# A helical minibinder against a DUF2442 domain protein

Target, a DUF2442 domain-containing protein from Aquificales (possibly a single domain of it): MIIIEHDDHFEIGFEEFTPQNEINFSIAPLGEDYRILIFDDKQITVPYQFIKELYKKPLIKLFTYVKLEENGMIVGHPIADIEVDRNAVWKVL

Starting design, an 85-residue minibinder: QRSRLVSEAARRELLREIRFLISRVERLLRERAEAGEPGSKTSRDLRDILEFLEETYRRAEGGRATRHARRVVRVLRQSIDRLAQ

Structure prediction before any mutation:
């Protein structure tokens, strides 16, 4: 899995991710110090500080990727743009 | 026909599990309020989880995103367990 921070958004990528008909996105609490980002049935645990930064730049560009064995190059494909909303606990795209 | 009945049974089981977790969170919130801690961070986190469980119930009841809902329920149960220690 890959996270790339940009000036105005985050890119988040999962290796060989195949989305369903819709992309469901949730941010679930895990104790005081962590949150779990859930994209359909893929998940990533992040420190709570990451969520603070995400709300400052509340756009995630979700992508899937493969690593080419011969040279280690990463080939990515966009899946969805997810606008993060503090007031929504579950978003469907 | 049997495939539809199995899918409906699985959804009813998921909805039952969500109701159980909602009841558990409500009990934990009442216990904290009785102990004089209704405004604590843990109480706020439990209320956020309750909201999430209620939304997850609505989505699962509508038959949408059952795989995602099962993942969410698993995560929220873990979160509740940690807050209830």

The site centred on two target strands, Asn24 to Leu30 and Arg35 to Phe39, with Gln43 and Trp90 nearby. It offered nonpolar surface at Ala28, Pro29, Leu30, Ile36 and Ile38, bordered by loops bearing the acidic Glu32, Asp40 and Asp41. The binder met it with its second and third helices. All structures and binding effects described here came from computation, not experiment.

## Helices 2 and 3 across the target strands

The first variant, L76K/R82L, greatly reduced predicted binding relative to the starting design. On binder helix 3, Leu76 had rested against target Pro29 and Arg82 against Leu30. The variant gave no reliable pose. Lysine may have brought an unwelcome charge to a nonpolar contact, but the two replacements were not tested separately.

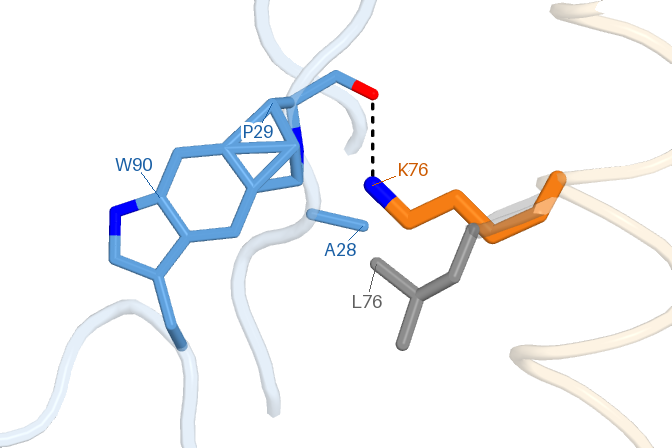
L76K near target Ala28, Pro29 and Trp90, with the old side chain gray, the new one orange and target residues blue, as in all close-ups. Dashes in these pictures mark polar contacts in a single prediction; the discussion ignores those that don't recur across predictions.

R67L/H68V underperformed badly in silico. Binder Arg67, on helix 3, had formed a salt bridge with target Asp41. Its neighbour His68 had lain against target Asn24, Phe25, Ile38, Asp40 and Trp90, hydrogen bonding to Ser26 and the Asp40 backbone. Neither aliphatic replacement could supply those polar interactions, a plausible reason why the complex could not be modelled with confidence.

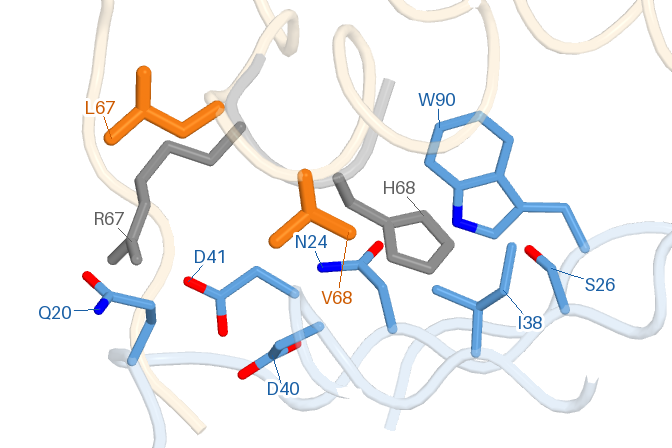
R67L/H68V laid onto the earlier design's pose, near target Ser26, Ile38, Asp40 and Asp41.

E55A/V75A was inferior by the score. Binder Glu55, on helix 2, had touched target Trp90, while Val75, on helix 3, had nestled among Ala28, Ile36 and Ile38. The new pose was uncertain. Alanine probably left that hydrophobic patch underfilled, though shortening Glu55 may also have contributed.

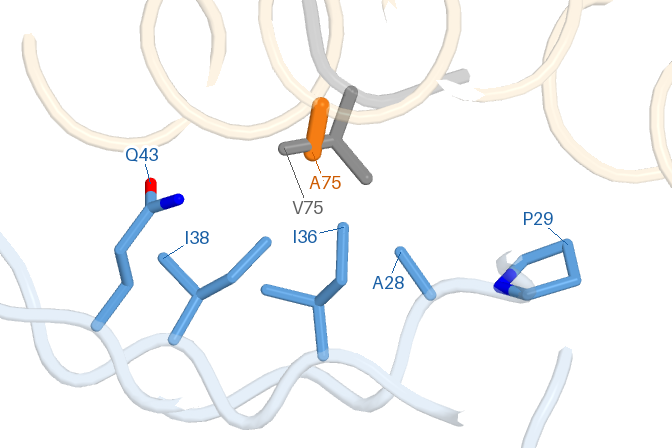
V75A near target Ala28, Ile36 and Ile38.

With H68R alone, predicted binding fell sharply, and no dependable pose emerged. This isolated binder His68 as a sensitive position. Arginine can donate hydrogen bonds and might seem suited to target Asp40, but its long, flexible chain presumably could not reproduce the compact ring's fit between Ser26 and the Asp40 backbone.

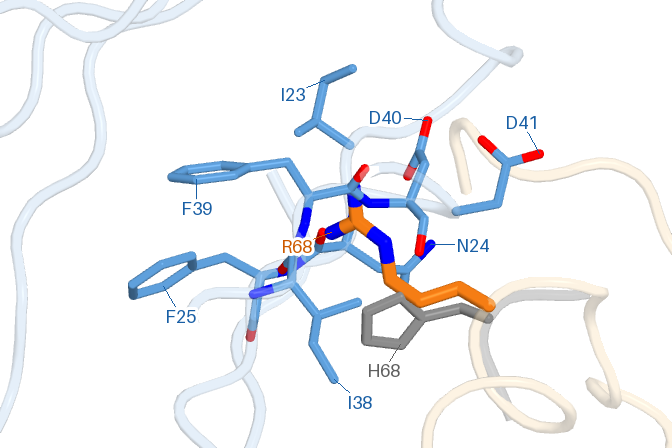
H68R laid onto the earlier design's pose, near target Asn24, Phe25, Ile38 and Asp40.

F52Q/R71H underperformed the starting design in silico. Binder Phe52, on helix 2, had covered target Ser26, Ile27, Ala28 and Val89. Arg71, on helix 3, had leaned on Ile38 and hydrogen bonded to Gln43. Histidine may have been too short for that reach, but with two changes and an uncertain pose, the cause remained open.

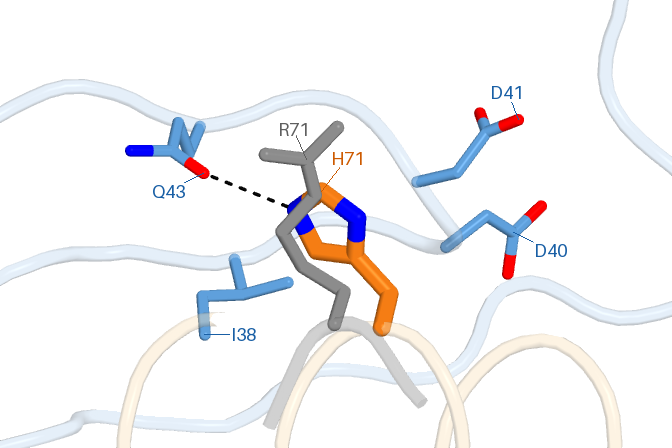
R71H near target Ile38, Asp41 and Gln43.

I49W left predicted binding essentially unchanged and was not carried forward. Tryptophan sat against target Pro29 just as the binder's helix 2 isoleucine had. Elsewhere, binder Ser79 lost its hydrogen bond to the Pro29 backbone, and Arg82 lost contact with Leu30. The larger ring seemed to be accommodated without any net benefit.

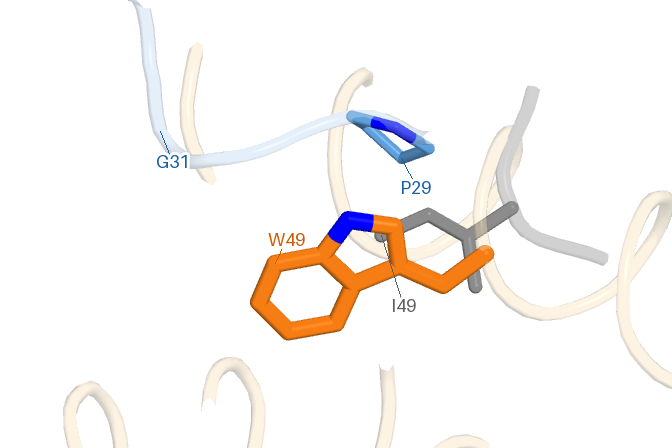
I49W near target Pro29 and Gly31.

## Around target Trp90

R59K/H68I was far inferior by the score. Binder Arg59, on helix 2, had rested on target Trp90, and lysine preserved its charge. Isoleucine, however, removed the hydrogen-bonding ring of His68. No trustworthy pose was found. Given the earlier result with H68R, position 68 was the likelier cause.

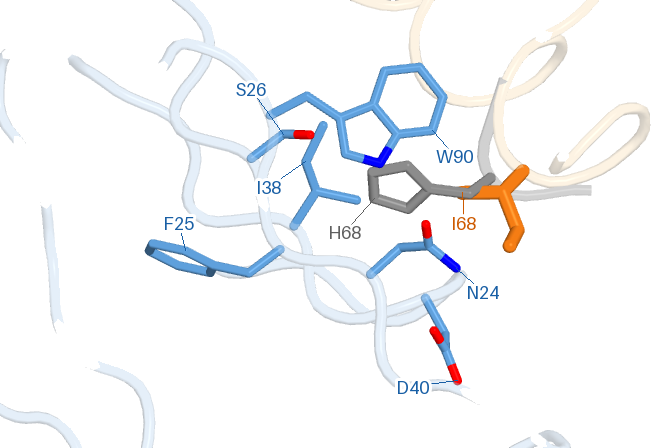
H68I laid onto the earlier design's pose, near target Ser26, Ile38, Asp40 and Trp90.

For E55M/T56W, predicted binding was reduced. Both original residues on binder helix 2 had touched target Trp90. Larger hydrophobic side chains can pack well against an indole ring, but this pair gave no convincing placement on the target. Crowding was one possible explanation.

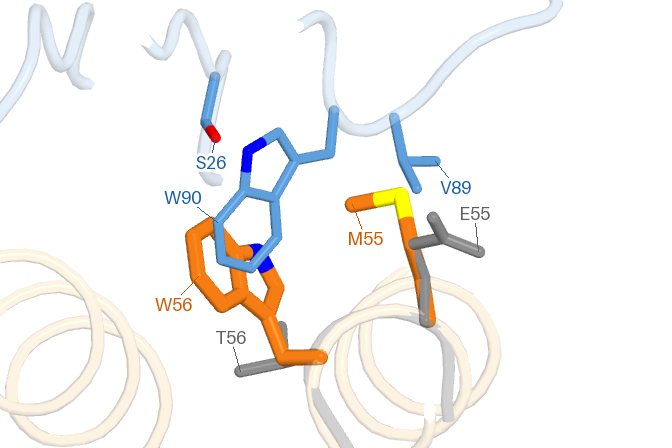
E55M/T56W laid onto the earlier design's pose, near target Ser26, Val89 and Trp90.

## Along the target's Ile27 to Gly31 stretch

Q1H/R82V outperformed the starting design in silico and became the current lead. Binder position 1, in the terminal loop, had no stable target contact before or after. On helix 3, Arg82 had lain against target Leu30, whereas Val82 only grazed Leu30 and Gly31. Binder Leu76 also lost its contact with Pro29. These contacts did not explain the gain, and neither replacement could be credited alone.

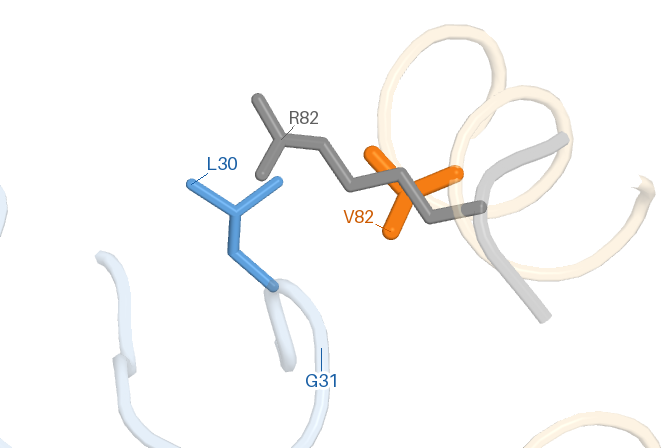
R82V near target Leu30 and Gly31.

R44A/F52Q improved predicted binding over the current lead, and both replacements were kept. Binder position 44, on helix 2, made no lasting target contact in either form. Gln52 exchanged phenylalanine's packing on target Ser26, Ala28 and Val89 for a hydrogen bond to the Ile27 backbone, the kind of partner an amide suits. Binder Asp45 gained contact with Pro29 and a salt bridge to Arg35, while Val72 settled onto Ile38.

The helices may have seated slightly differently. F52Q had fared worse alongside R71H, so its value apparently depended on context, and its share of this gain could not be separated from that of R44A.

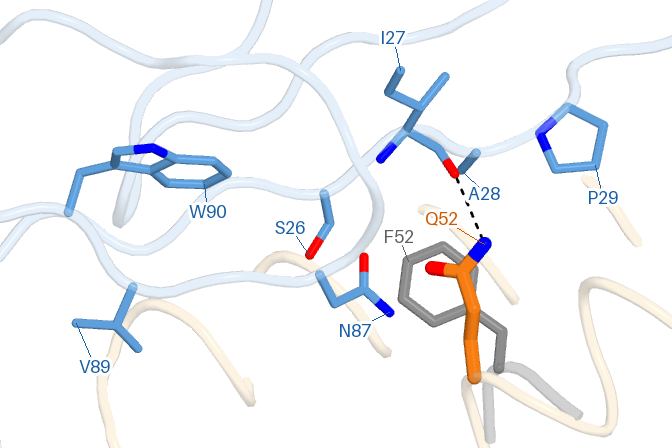
F52Q near target Ser26, Ile27, Ala28 and Val89.

## Beside target Ile38, Asp41 and Gln43

D48V/R71Q was inferior to the current lead by the score. Binder position 48, on helix 2, only brushed target Pro29 with either side chain. Gln71 retained arginine's packing on target Ile38 and Asp41 and its hydrogen bond to Gln43, but lost the bond to the Asp41 backbone. The contacts of binder Asp45 with Pro29 and Val72 with Ile38 also disappeared. Losing a positive charge beside the acidic loop may have mattered too.

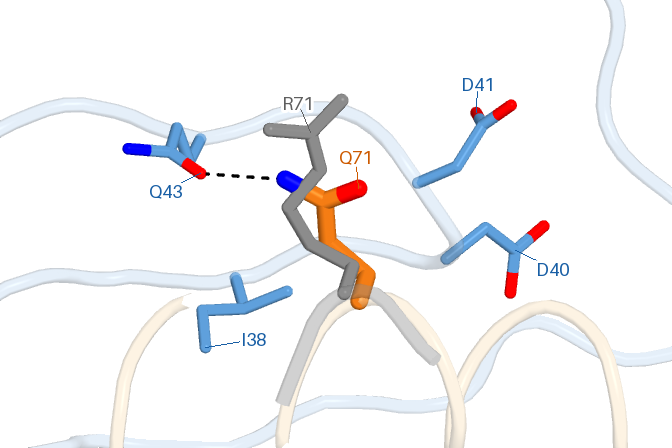
R71Q near target Ile38, Asp40, Asp41 and Gln43.

Predicted binding was reduced by R71V on its own. Valine still touched target Ile38 and Asp41, but made neither the hydrogen bond to Gln43 nor the one to the Asp41 backbone. Together with the histidine and glutamine variants, this suggested that binder position 71 needed arginine's reach and charged, hydrogen-bonding tip.

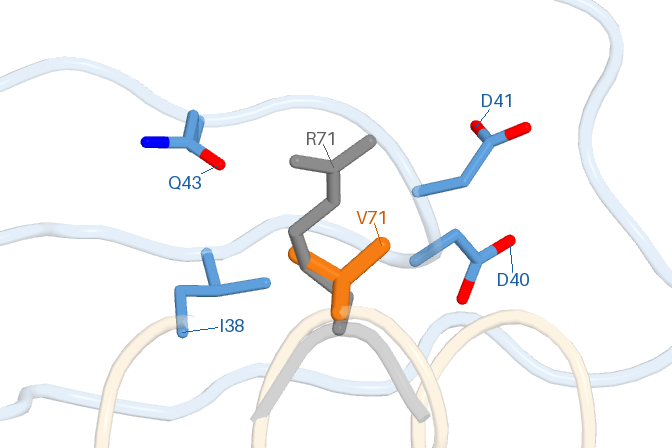
R71V near target Ile38, Asp40, Asp41 and Gln43.

## The target's Gly31 to Arg35 turn and adjoining strands

D45Y/R64S lowered predicted binding substantially. On binder helix 2, Asp45 had touched target Pro29 and paired with Arg35. Tyr45 did neither and lay against Glu32, with which binder Lys41 lost contact. Position 64, in a binder loop, had no persistent target contact either way. The lost salt bridge and the intruding ring were therefore the likelier causes.

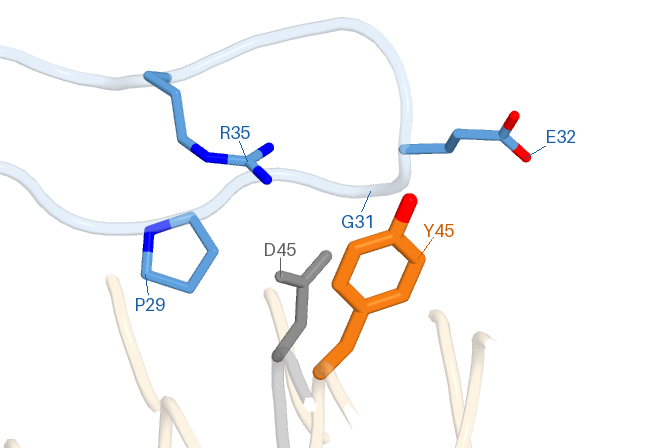
D45Y near target Pro29, Glu32 and Arg35.

H68S/S79V fell far below the current lead in silico, and its pose was unresolved. Both replacements were on binder helix 3. Serine is polar, but was probably too small to span the space His68 had filled between target Ser26 and Asp40. Valine lacked the hydroxyl with which Ser79 had bonded to the target's Pro29 backbone. Either loss could have contributed.

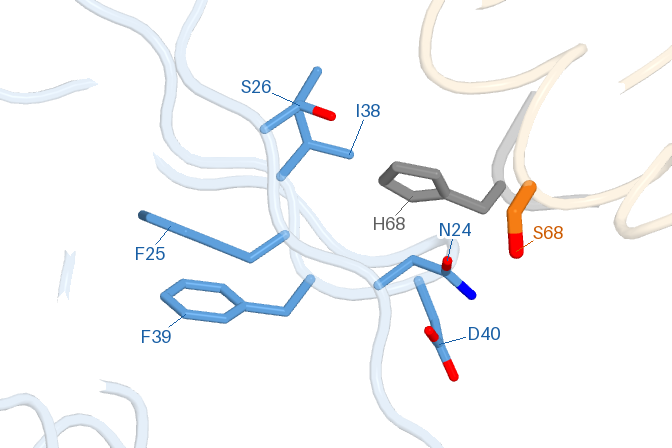
H68S laid onto the earlier design's pose, near target Asn24, Ser26, Ile38 and Asp40.

By the score, K41Y/V72A was markedly inferior. Binder Lys41, on helix 2, had lain against the acidic target Glu32, although close to the like-charged Arg35. Val72, on helix 3, had packed on Ile38. With no reliable pose, the effect of a bulky neutral ring at position 41 could not be distinguished from that of thinner packing at 72.

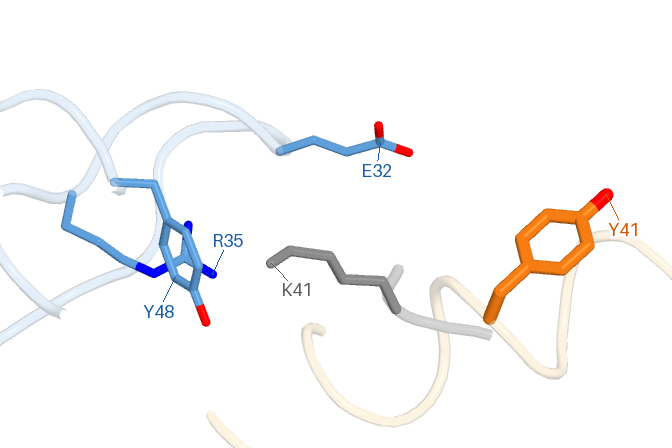
K41Y laid onto the earlier design's pose, near target Glu32, Arg35 and Tyr48.

L83A was superior by the score and became the current lead. Binder Leu83, near the end of helix 3, had made only glancing contact with target Gly31, and alanine made no steady contact. No new interaction accounted for the gain. Trimming a little-used hydrophobic side chain may have eased the fit of the helix end.

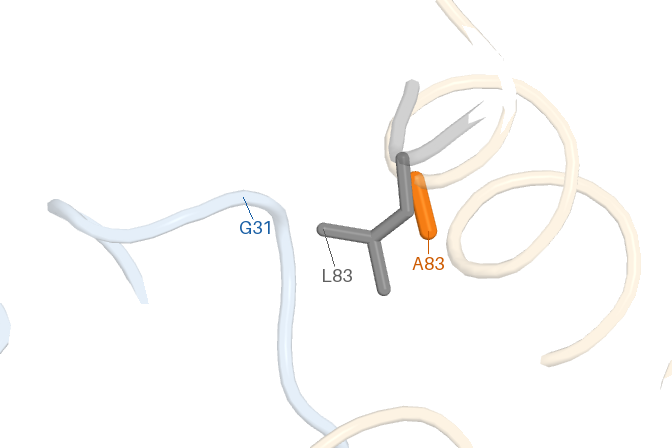
L83A near target Gly31.

K41W/I49Y, both on binder helix 2, caused a large reduction in predicted binding. Lys41 had packed on target Glu32 and hydrogen bonded to its backbone, whereas Trp41 touched Gly31 instead. Tyr49 kept isoleucine's contact with Pro29. Binder Arg67 gained contact with target Gln20, but Asp45 lost both Pro29 and its Arg35 salt bridge, and Gln78 lost Leu30. Since tryptophan had been tolerated at 49 in the starting design, position 41 was the stronger suspect, though this was not isolated.

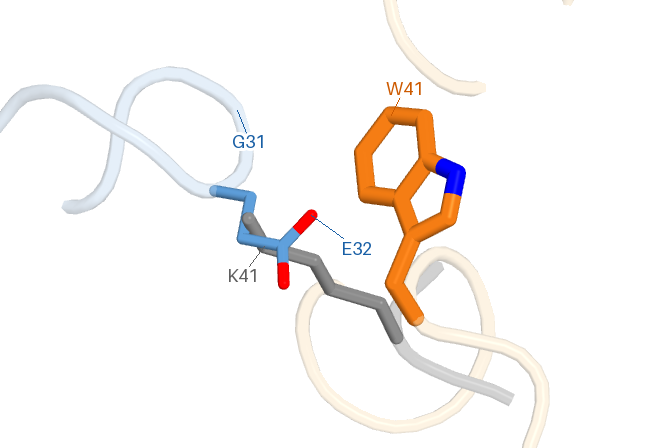
K41W near target Gly31 and Glu32, with the old binder laid onto the new pose.

## The interface as a whole

The best design carried Q1H/R44A/F52Q/R82V/L83A. It far outperformed the starting design in silico, and its interface was predicted with confidence.

Final sequence: HRSRLVSEAARRELLREIRFLISRVERLLRERAEAGEPGSKTSADLRDILEQLEETYRRAEGGRATRHARRVVRVLRQSIDVAAQ

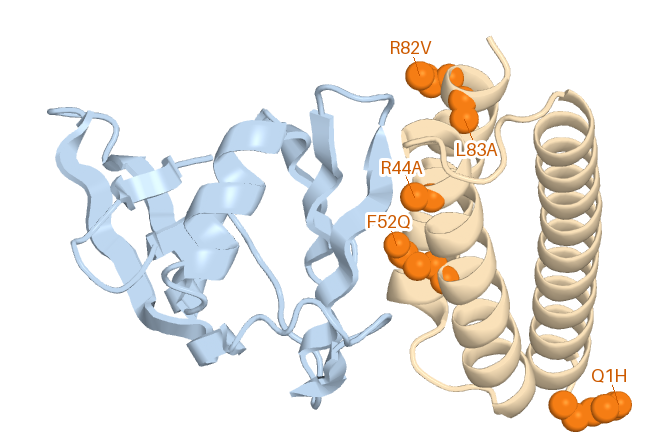
The final complex, with the target pale blue, the binder pale orange and side chains differing from the start as orange spheres.

On binder helix 3, the predictions favored histidine at 68, bonding to target Ser26 and the Asp40 backbone, and arginine at 71, reaching Gln43 and the Asp41 backbone. These had the firmest support, from single replacements. Valines at 72 and 75 covered target Ile38, with Val75 also meeting Ile36. Ser79 supplied a hydroxyl to the Pro29 backbone, while Gln78 and Val82 lay against Leu30. At 83, alanine was preferred to leucine.

On binder helix 2, the favored arrangement had lysine at 41 beside target Glu32, aspartate at 45 opposite Arg35, a hydrophobic residue at 49 on Pro29, and glutamine at 52 bonding to the Ile27 backbone. The evidence here came mostly from paired replacements.

Overall, the predictions favored modest hydrophobic side chains over the target strands, surrounded by well-placed polar groups, several of them bonding to target backbone. They argued against replacing His68 or shortening Arg71 and, less conclusively, against aromatic rings at 41 or 45, alanine at 72 or 75, and extra bulk facing target Trp90.